Mutating a minibinder against a DUF3090 family protein

The target was a DUF3090 family protein from Actinomycetota, possibly a single domain of it. Its site consisted of an exposed strand and the helix beside it, and the binder was a 64-residue minibinder.

Target sequence: MAMNNLGPAEWFVVGAIGPPGKRRFYFQVVADGNRHSLLAEKQQVEALASQGWRSLQRSGVEVDATAVESILSSDLEIDDPAGGEDFRVGTINVGIRPSGLMNISFESDRDEQGLMFMVSPEQFRAMALLARRLVRAGRPICPWCRLPKNPDGHECPARN

Starting binder: MEFVKGVTRDDIGKESEHDGERMTLLDIEFFGDLVILYYRVHDPDEPDSIREPFIQVKKEDLLQ

Structure prediction before any mutation:
């Protein structure tokens, strides 16, 4: 496994490119002046956001809400990699030290490439909140049940 | 990671060892032909640290 250790992230976000129902999701990290783009599936984005947040909560580390809000107020739009992403994600690891320092790693699903970097709890929390908004924003709302719809079909519980 | 071969839902909660690291399978989620496996890695040298990897694989890769 060729793991590229980027050190502290200056910027760690998730974004989506493309129309609803056909979006490509990317994690993007900037560290040591370099931008890395990682192609991910929607379920991997959801898994990192939920499981990483649960891990962070279990750690007992305090998260500064003002710092999270500051990050969320910044420019968080990704650049479209246009097929130039570093690799497609297979394995994601979330590590949390007692100090609160988080180690995140992404490993390719096709070869022996990998990236690892460090983020603060606040950087991670902001990314996780952005991920939730991003996943929700891609679904049209059903006018009868007021729930998001899958683009290809929807079994509406409010309609008889 | 190639430690996912042969894993099933019956393995949830069981420890295994991969590349010298003990880990517990926490959960399996299915998404059509894709599967996500969730693990907790146990590090006796750093018991207060959390390490919880998850891996997406093709369902066919579990058939060993």
């Amino acid at each position: 496994m060729a793991m590229n250790n980027l050190g502290p992230a200056e910027w760690f976000v998730v974004g989506a490119i493309g129309p609803p129902g056909k979006r490509r999701f990317y994690f993007q990290v900037v560290a040591d002046g370099n931008r890395h783009s990682l192609l991910a599936e929607k379920q991997q984005v959801e898994a990192l956001a939920s499981q990483g947040w649960r891990s962070l909560q279990r750690s007992g580390v305090e998260v500064d809400a003002t710092a999270v809000e500051s990050i969320l107020s910044s420019d968080l739009e990704i650049d479209d990699p246009a097929g130039g992403e570093d690799f497609r994600v297979g394995t994601i690891n979330v590590g949390i030290r007692p100090s609160g320092l988080m180690n995140i790693s992404f490993e390719s699903d096709r070869d022996e490439q990998g990236l690892m970097f460090m983020v603060s709890p606040e950087q991670f929390r902001a990314m996780a909140l952005l991920a939730r908004r991003l996943v929700r924003a891609g679904r049209p709302i059903c006018p009868w049940c007021r729930l998001p719809k899958n683009p290809d079909g929807h079994e509406c519980p409010a309609r008889n | 990671m190639e430690f996912v071969k042969g894993v099933t839902r019956d393995d949830i909660g069981k420890e295994s060892e991969h590349d010298g690291e003990r880990m517990t399978l926490l959960d399996i989620e299915f998404f059509g032909d894709l599967v996500i496996l969730y693990y907790r890695v146990h590090d006796p040298d750093e018991p207060d640290s959390i390490r919880e990897p998850f891996i997406q694989v093709k369902k066919e890769d579990l058939l060993q």

All structures and outcomes here were computed, not measured, so the effects on binding are predictions, best taken as informed guesses.

At the start, binder residues I50, E52, F54 and Q56, in its fourth strand, made backbone hydrogen bonds with target I96, V94, I92 and G90. Several binder side chains also met the target helix between Q43 and S59. Each trial mutated the running best, initially this design, and was compared with it. Below, target residues are labelled as such, and all others are the binder's.

Trial 1 made Q56->E, changing a glutamine that hydrogen-bonded to target Q43 and packed on target Q44. This was expected to hurt badly, and the model could no longer place the binder reliably. Glutamate's side chain cannot donate a hydrogen bond, and its charge may have been repelled by nearby target E41.

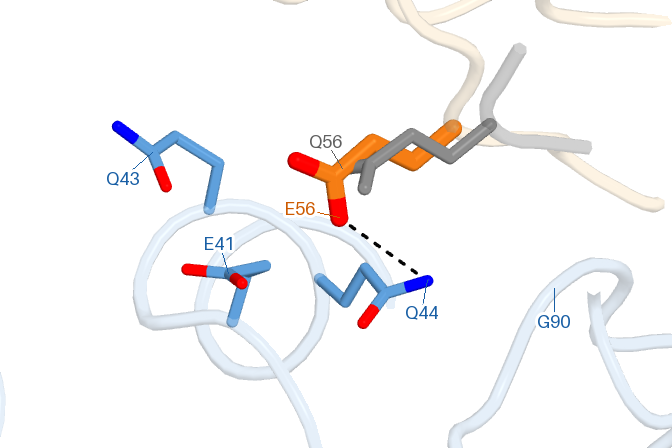
Q56->E near target E41, Q43 and Q44, with the old side chain gray, the new one orange and target residues blue. In every panel, a dashed line is a polar contact in that particular model; a bond that most other predictions lack is treated as absent in the text.

Trial 2, E46->W/Q56->N, changed the same glutamine and a loop residue salt-bridged to target R97. The pair was expected to hurt greatly, leaving no dependable pose. The missing charge or asparagine's shorter reach could have been responsible.

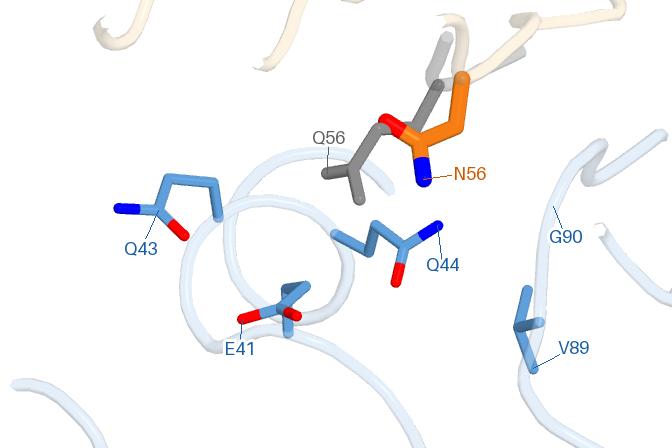
Q56->N near target Q43, Q44 and G90.

Trial 3 combined M1->E/Y38->E/P53->R. M1 had grazed target T91, Y38 packed on target A47 and Q51, and P53 on target N93. Together the mutations were expected to help, and the design became the running best. E1 made no steady contact, E38 kept target Q51, and R53 packed on target T91 and N93, hydrogen-bonding to the latter. Arginine's reach, or removing a proline from a strand, plausibly mattered, though no mutation was tested alone.

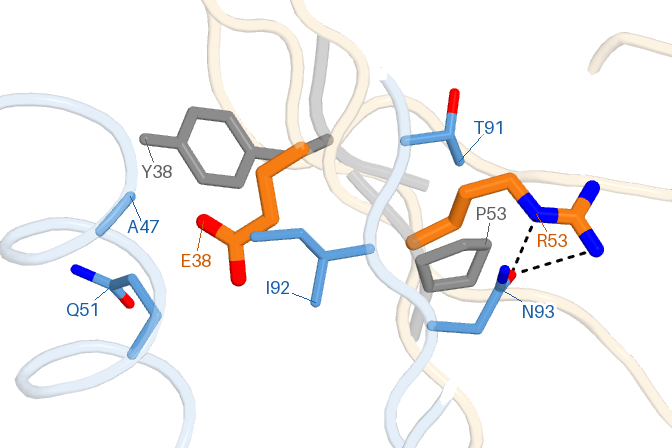
P53->R and Y38->E with target A47, Q51, T91 and N93.

In trial 4, R51->T/F54->D, the arginine had only brushed target V94 and G95, while the phenylalanine packed on target A47, Q51 and I92. The change was expected to hurt severely, and no trustworthy complex emerged. Putting a charge into the largely nonpolar space between helix and strand was the likelier cause.

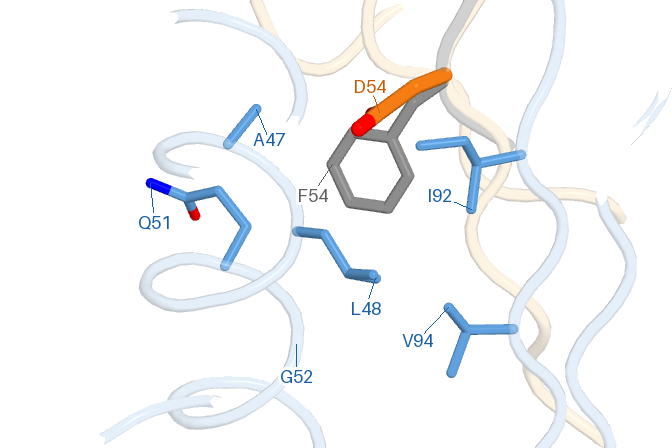
F54->D, laid onto the earlier design's pose, among target A47, L48, Q51 and I92.

Trial 5 made L34->K, where leucine had packed on target E41 and Q43. It was expected to help and was carried forward. K34 formed a salt bridge with target E41, which apparently outweighed its closeness to the positive target R88. Q56 also switched its hydrogen bond from target Q44 to Q43.

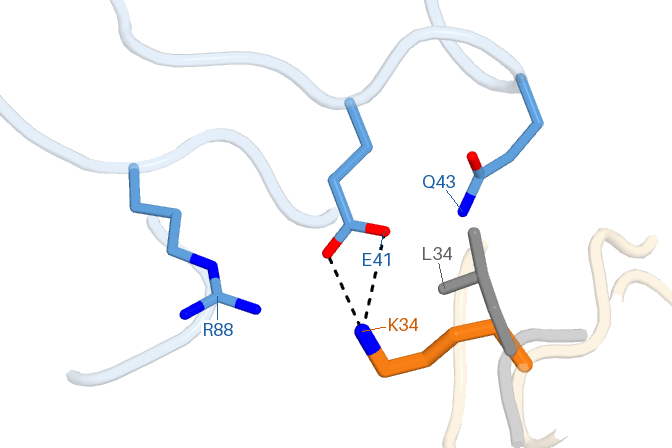
L34->K with target E41, Q43 and R88.

Trial 6 tried D48->W/R51->F/F54->V. D48 had lightly touched target P98, R51 skimmed the target strand, and F54 lay between strand and helix. This set was expected to hurt. W48 and F51 gained packing on target P98 and G95, respectively, but V54 kept only its backbone bond. Valine was probably too small to replace the ring.

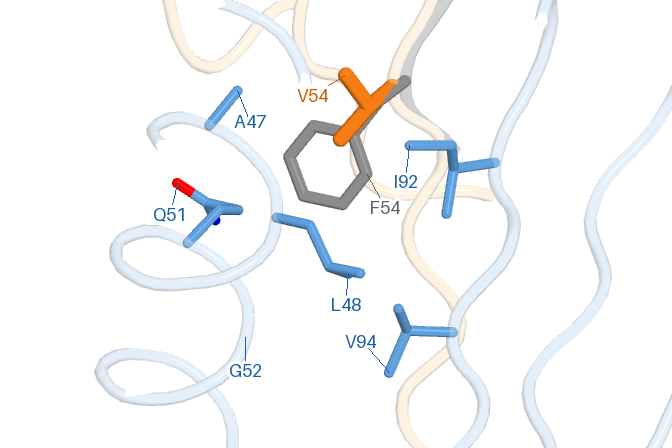
F54->V among target A47, L48, Q51 and I92.

Trial 7, E46->D/R53->N, shortened the partner of target R97 and the arginine contacting target T91 and N93. Doing so was expected to hurt a great deal, and the binder's placement became uncertain. Either side chain may have fallen short of its partners.

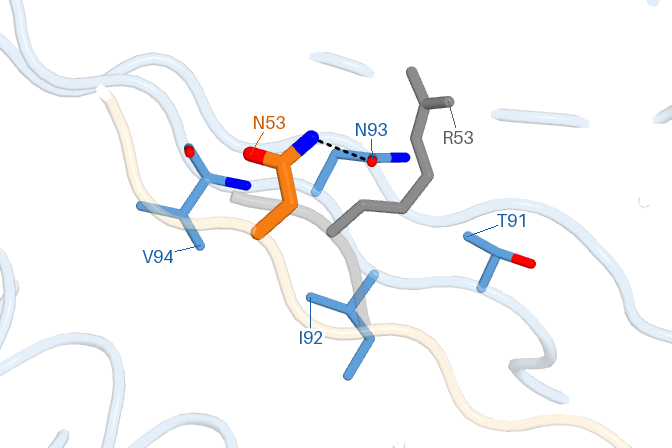
R53->N beside target T91 and N93.

Trial 8 made R51->L, at the residue skimming target V94 and G95. Little change in binding was expected, and the running best stood. Leucine touched them just as faintly, suggesting that this side chain contributed little.

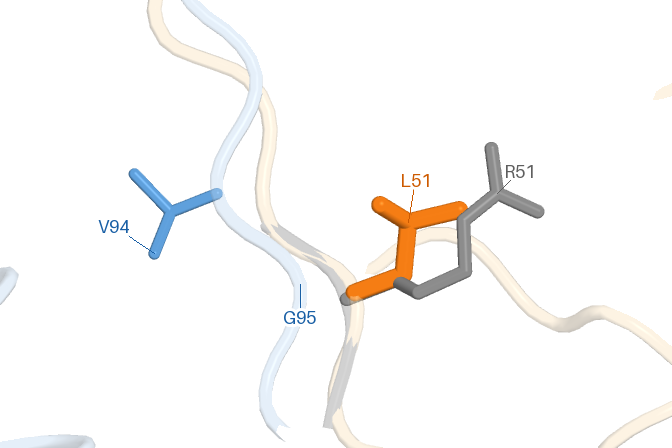
R51->L beside target V94 and G95.

In trial 9, F31->T/E52->W, the phenylalanine had packed on target Q43 and the glutamate had hydrogen-bonded to target S55. These mutations were expected to hurt heavily. Yet both contacts survived, and W52 added packing on target S55 and I96. F54 did lose target A47, perhaps displaced by the added bulk, but the contacts did not clearly explain the result.

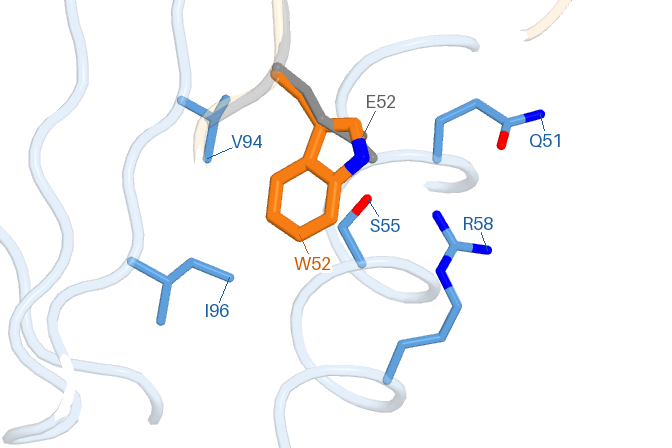
E52->W near target S55, R58, V94 and I96.

Trial 10 made I36->D, replacing an isoleucine packed on target Q43, Q44 and A47. The swap was expected to hurt. Aspartate hardly reached the helix, and Q56 lost its hydrogen bond to target Q43. This patch seemed to need nonpolar bulk.

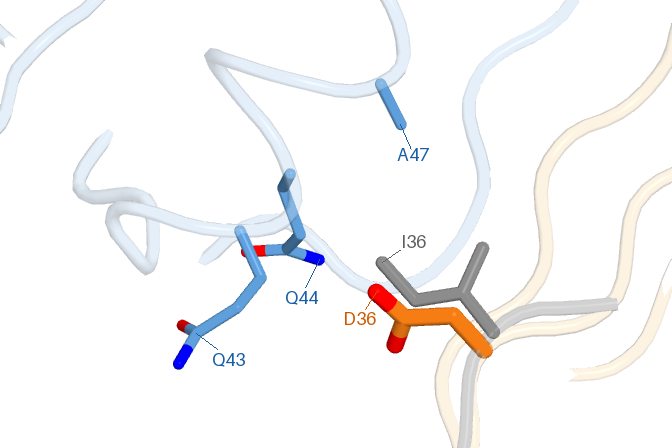
I36->D facing target Q43, Q44 and A47.

Trial 11 combined E38->K/E52->L/Q56->H, whose old side chains met target Q51, S55, and Q43 and Q44, respectively. Binding was expected to stay about the same, so nothing was kept. K38 packed on target A47, L52 on target Q51, and H56 on target E41, Q44 and G90. New packing may have offset the lost side-chain hydrogen bonds.

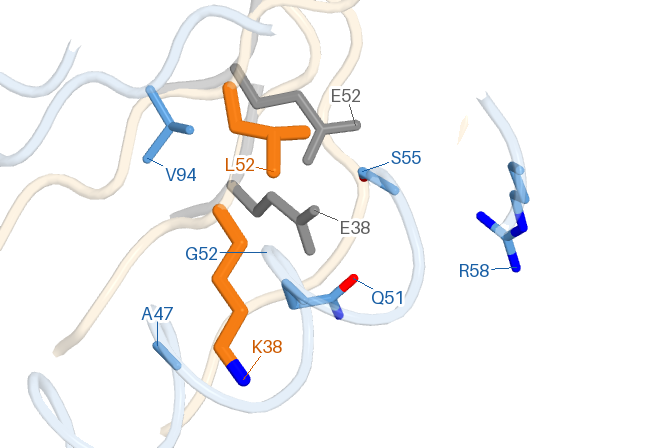
E52->L and E38->K with target A47, Q51, S55 and V94.

Trial 12, R51->M, revisited the light contact with target V94 and G95. It was expected neither to help nor to hurt. Methionine, like leucine, found almost nothing to touch.

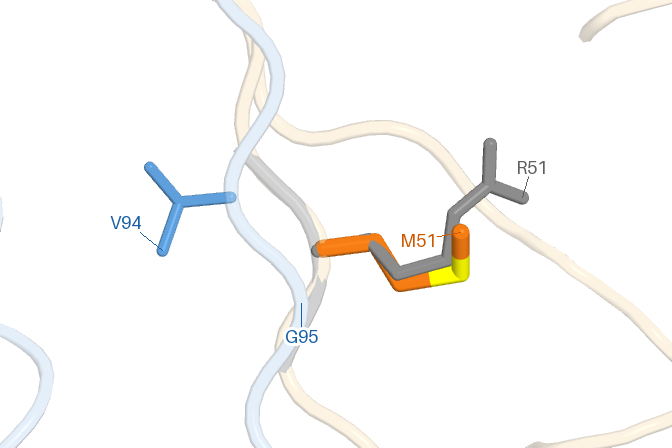
R51->M beside target V94 and G95.

Trial 13 restored two starting residues with E38->Y/R53->P, where E38 had met target Q51 and R53 target T91 and N93. The reversal was expected to hurt sharply. Y38 regained target A47, but P53 only packed on target N93, and I36 lost target Q44 and A47. This pointed to one or both of positions 38 and 53, rather than position 1, as the source of the gain in trial 3.

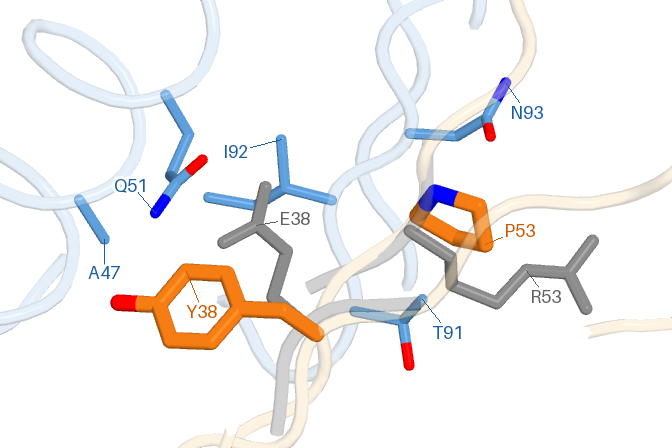
R53->P and E38->Y with target A47, Q51, T91 and N93.

Trial 14 made E29->Y/Q56->L. E29 had no steady contact, while Q56 still met target Q43 and Q44. The combination was expected to help, and it became the running best. L56 packed on target Q44 and G90 and kept its backbone bond, while Y29 just grazed target Q51. Leucine's packing may have been worth more than glutamine's hydrogen bond, although removing the charge at 29 could also have contributed.

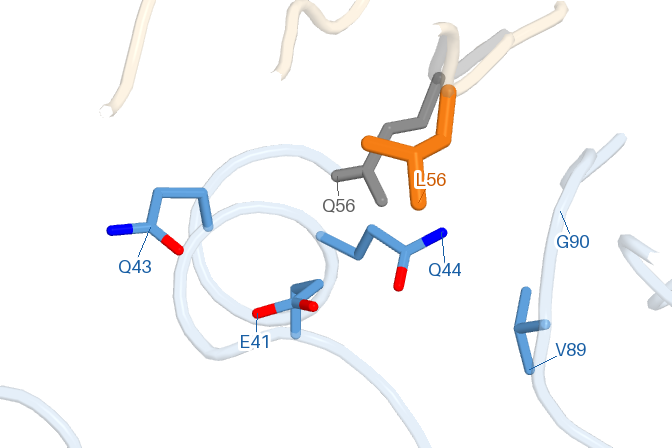
Q56->L with target Q43, Q44 and G90.

Trial 15, I36->S/L56->S, changed residues packed on target Q43 and Q44, and on target Q44 and G90, respectively. This was expected to hurt substantially. S36 scarcely met the helix, and S56 kept target Q44 but lost its backbone bond to target G90. Two small polar side chains probably left this end underpacked.

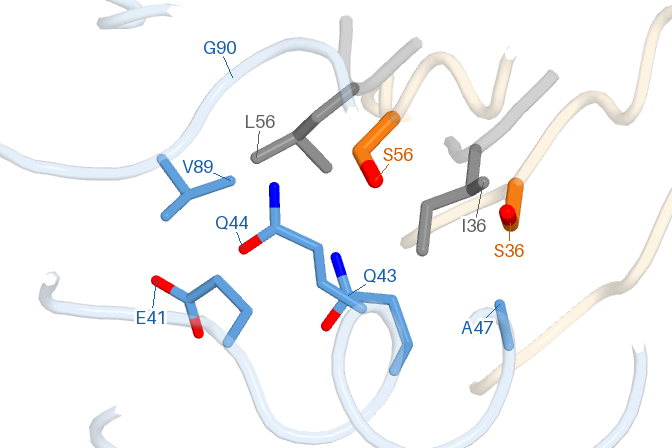
L56->S and I36->S with target Q43, Q44, A47 and G90.

Trial 16 tried D48->M/E52->R, where D48 now packed on target P98 and E52 hydrogen-bonded to target S55. No real difference was expected, and the running best remained. M48 kept target P98, and R52 held its backbone bond to target V94 despite lying near target R58. Charge at 52 appeared to matter little.

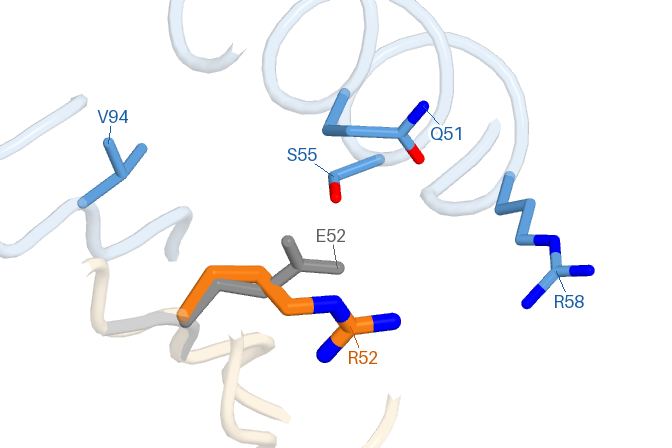
E52->R near target S55, R58 and V94.

Trial 17 made E52->S alone, shortening the partner of target S55. Binding was expected to be essentially unchanged. Only the backbone bond to target V94 remained, suggesting that the side-chain bond was dispensable.

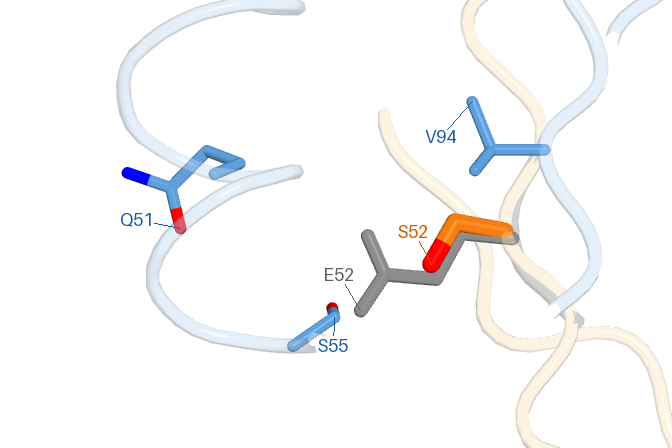
E52->S near target Q51, S55 and V94.

The overall best was the design from trial 14, carrying M1->E/E29->Y/L34->K/Y38->E/P53->R/Q56->L. Its interface was confidently modelled, and it was predicted to bind far better than the start.

Final binder: EEFVKGVTRDDIGKESEHDGERMTLLDIYFFGDKVILEYRVHDPDEPDSIRERFILVKKEDLLQ

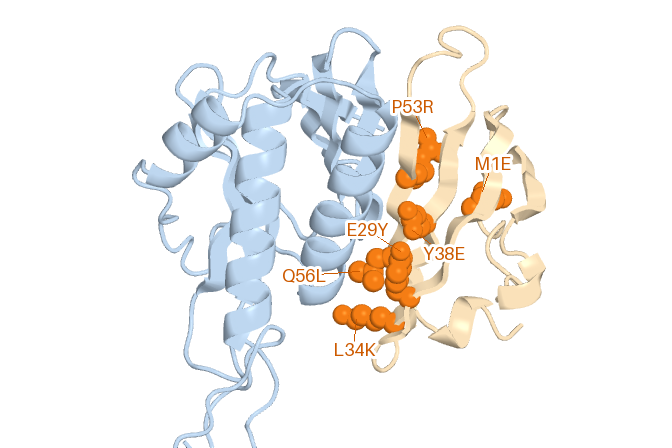
The final complex, with the target pale blue, the binder pale orange and side chains that differ from the start as orange spheres.

For this target, the predictions favored a binder strand paired through positions 50, 52, 54 and 56 with target I96, V94, I92 and G90. They favored phenylalanine at 54 between strand and helix, isoleucine at 36 and leucine at 56 against target Q44, and lysine at 34 opposite target E41. Arginine at 53, reaching target T91 and N93, was favored together with glutamate at 38. E46 and F31 looked worth keeping, though neither was mutated alone. Position 51 tolerated leucine and methionine, and 52 accepted several side chains, with tryptophan in doubt. The predictions argued against acidic residues at 36 and 56 and, on the evidence of combined mutations, against proline at 53 and small side chains at 36, 54 and 56.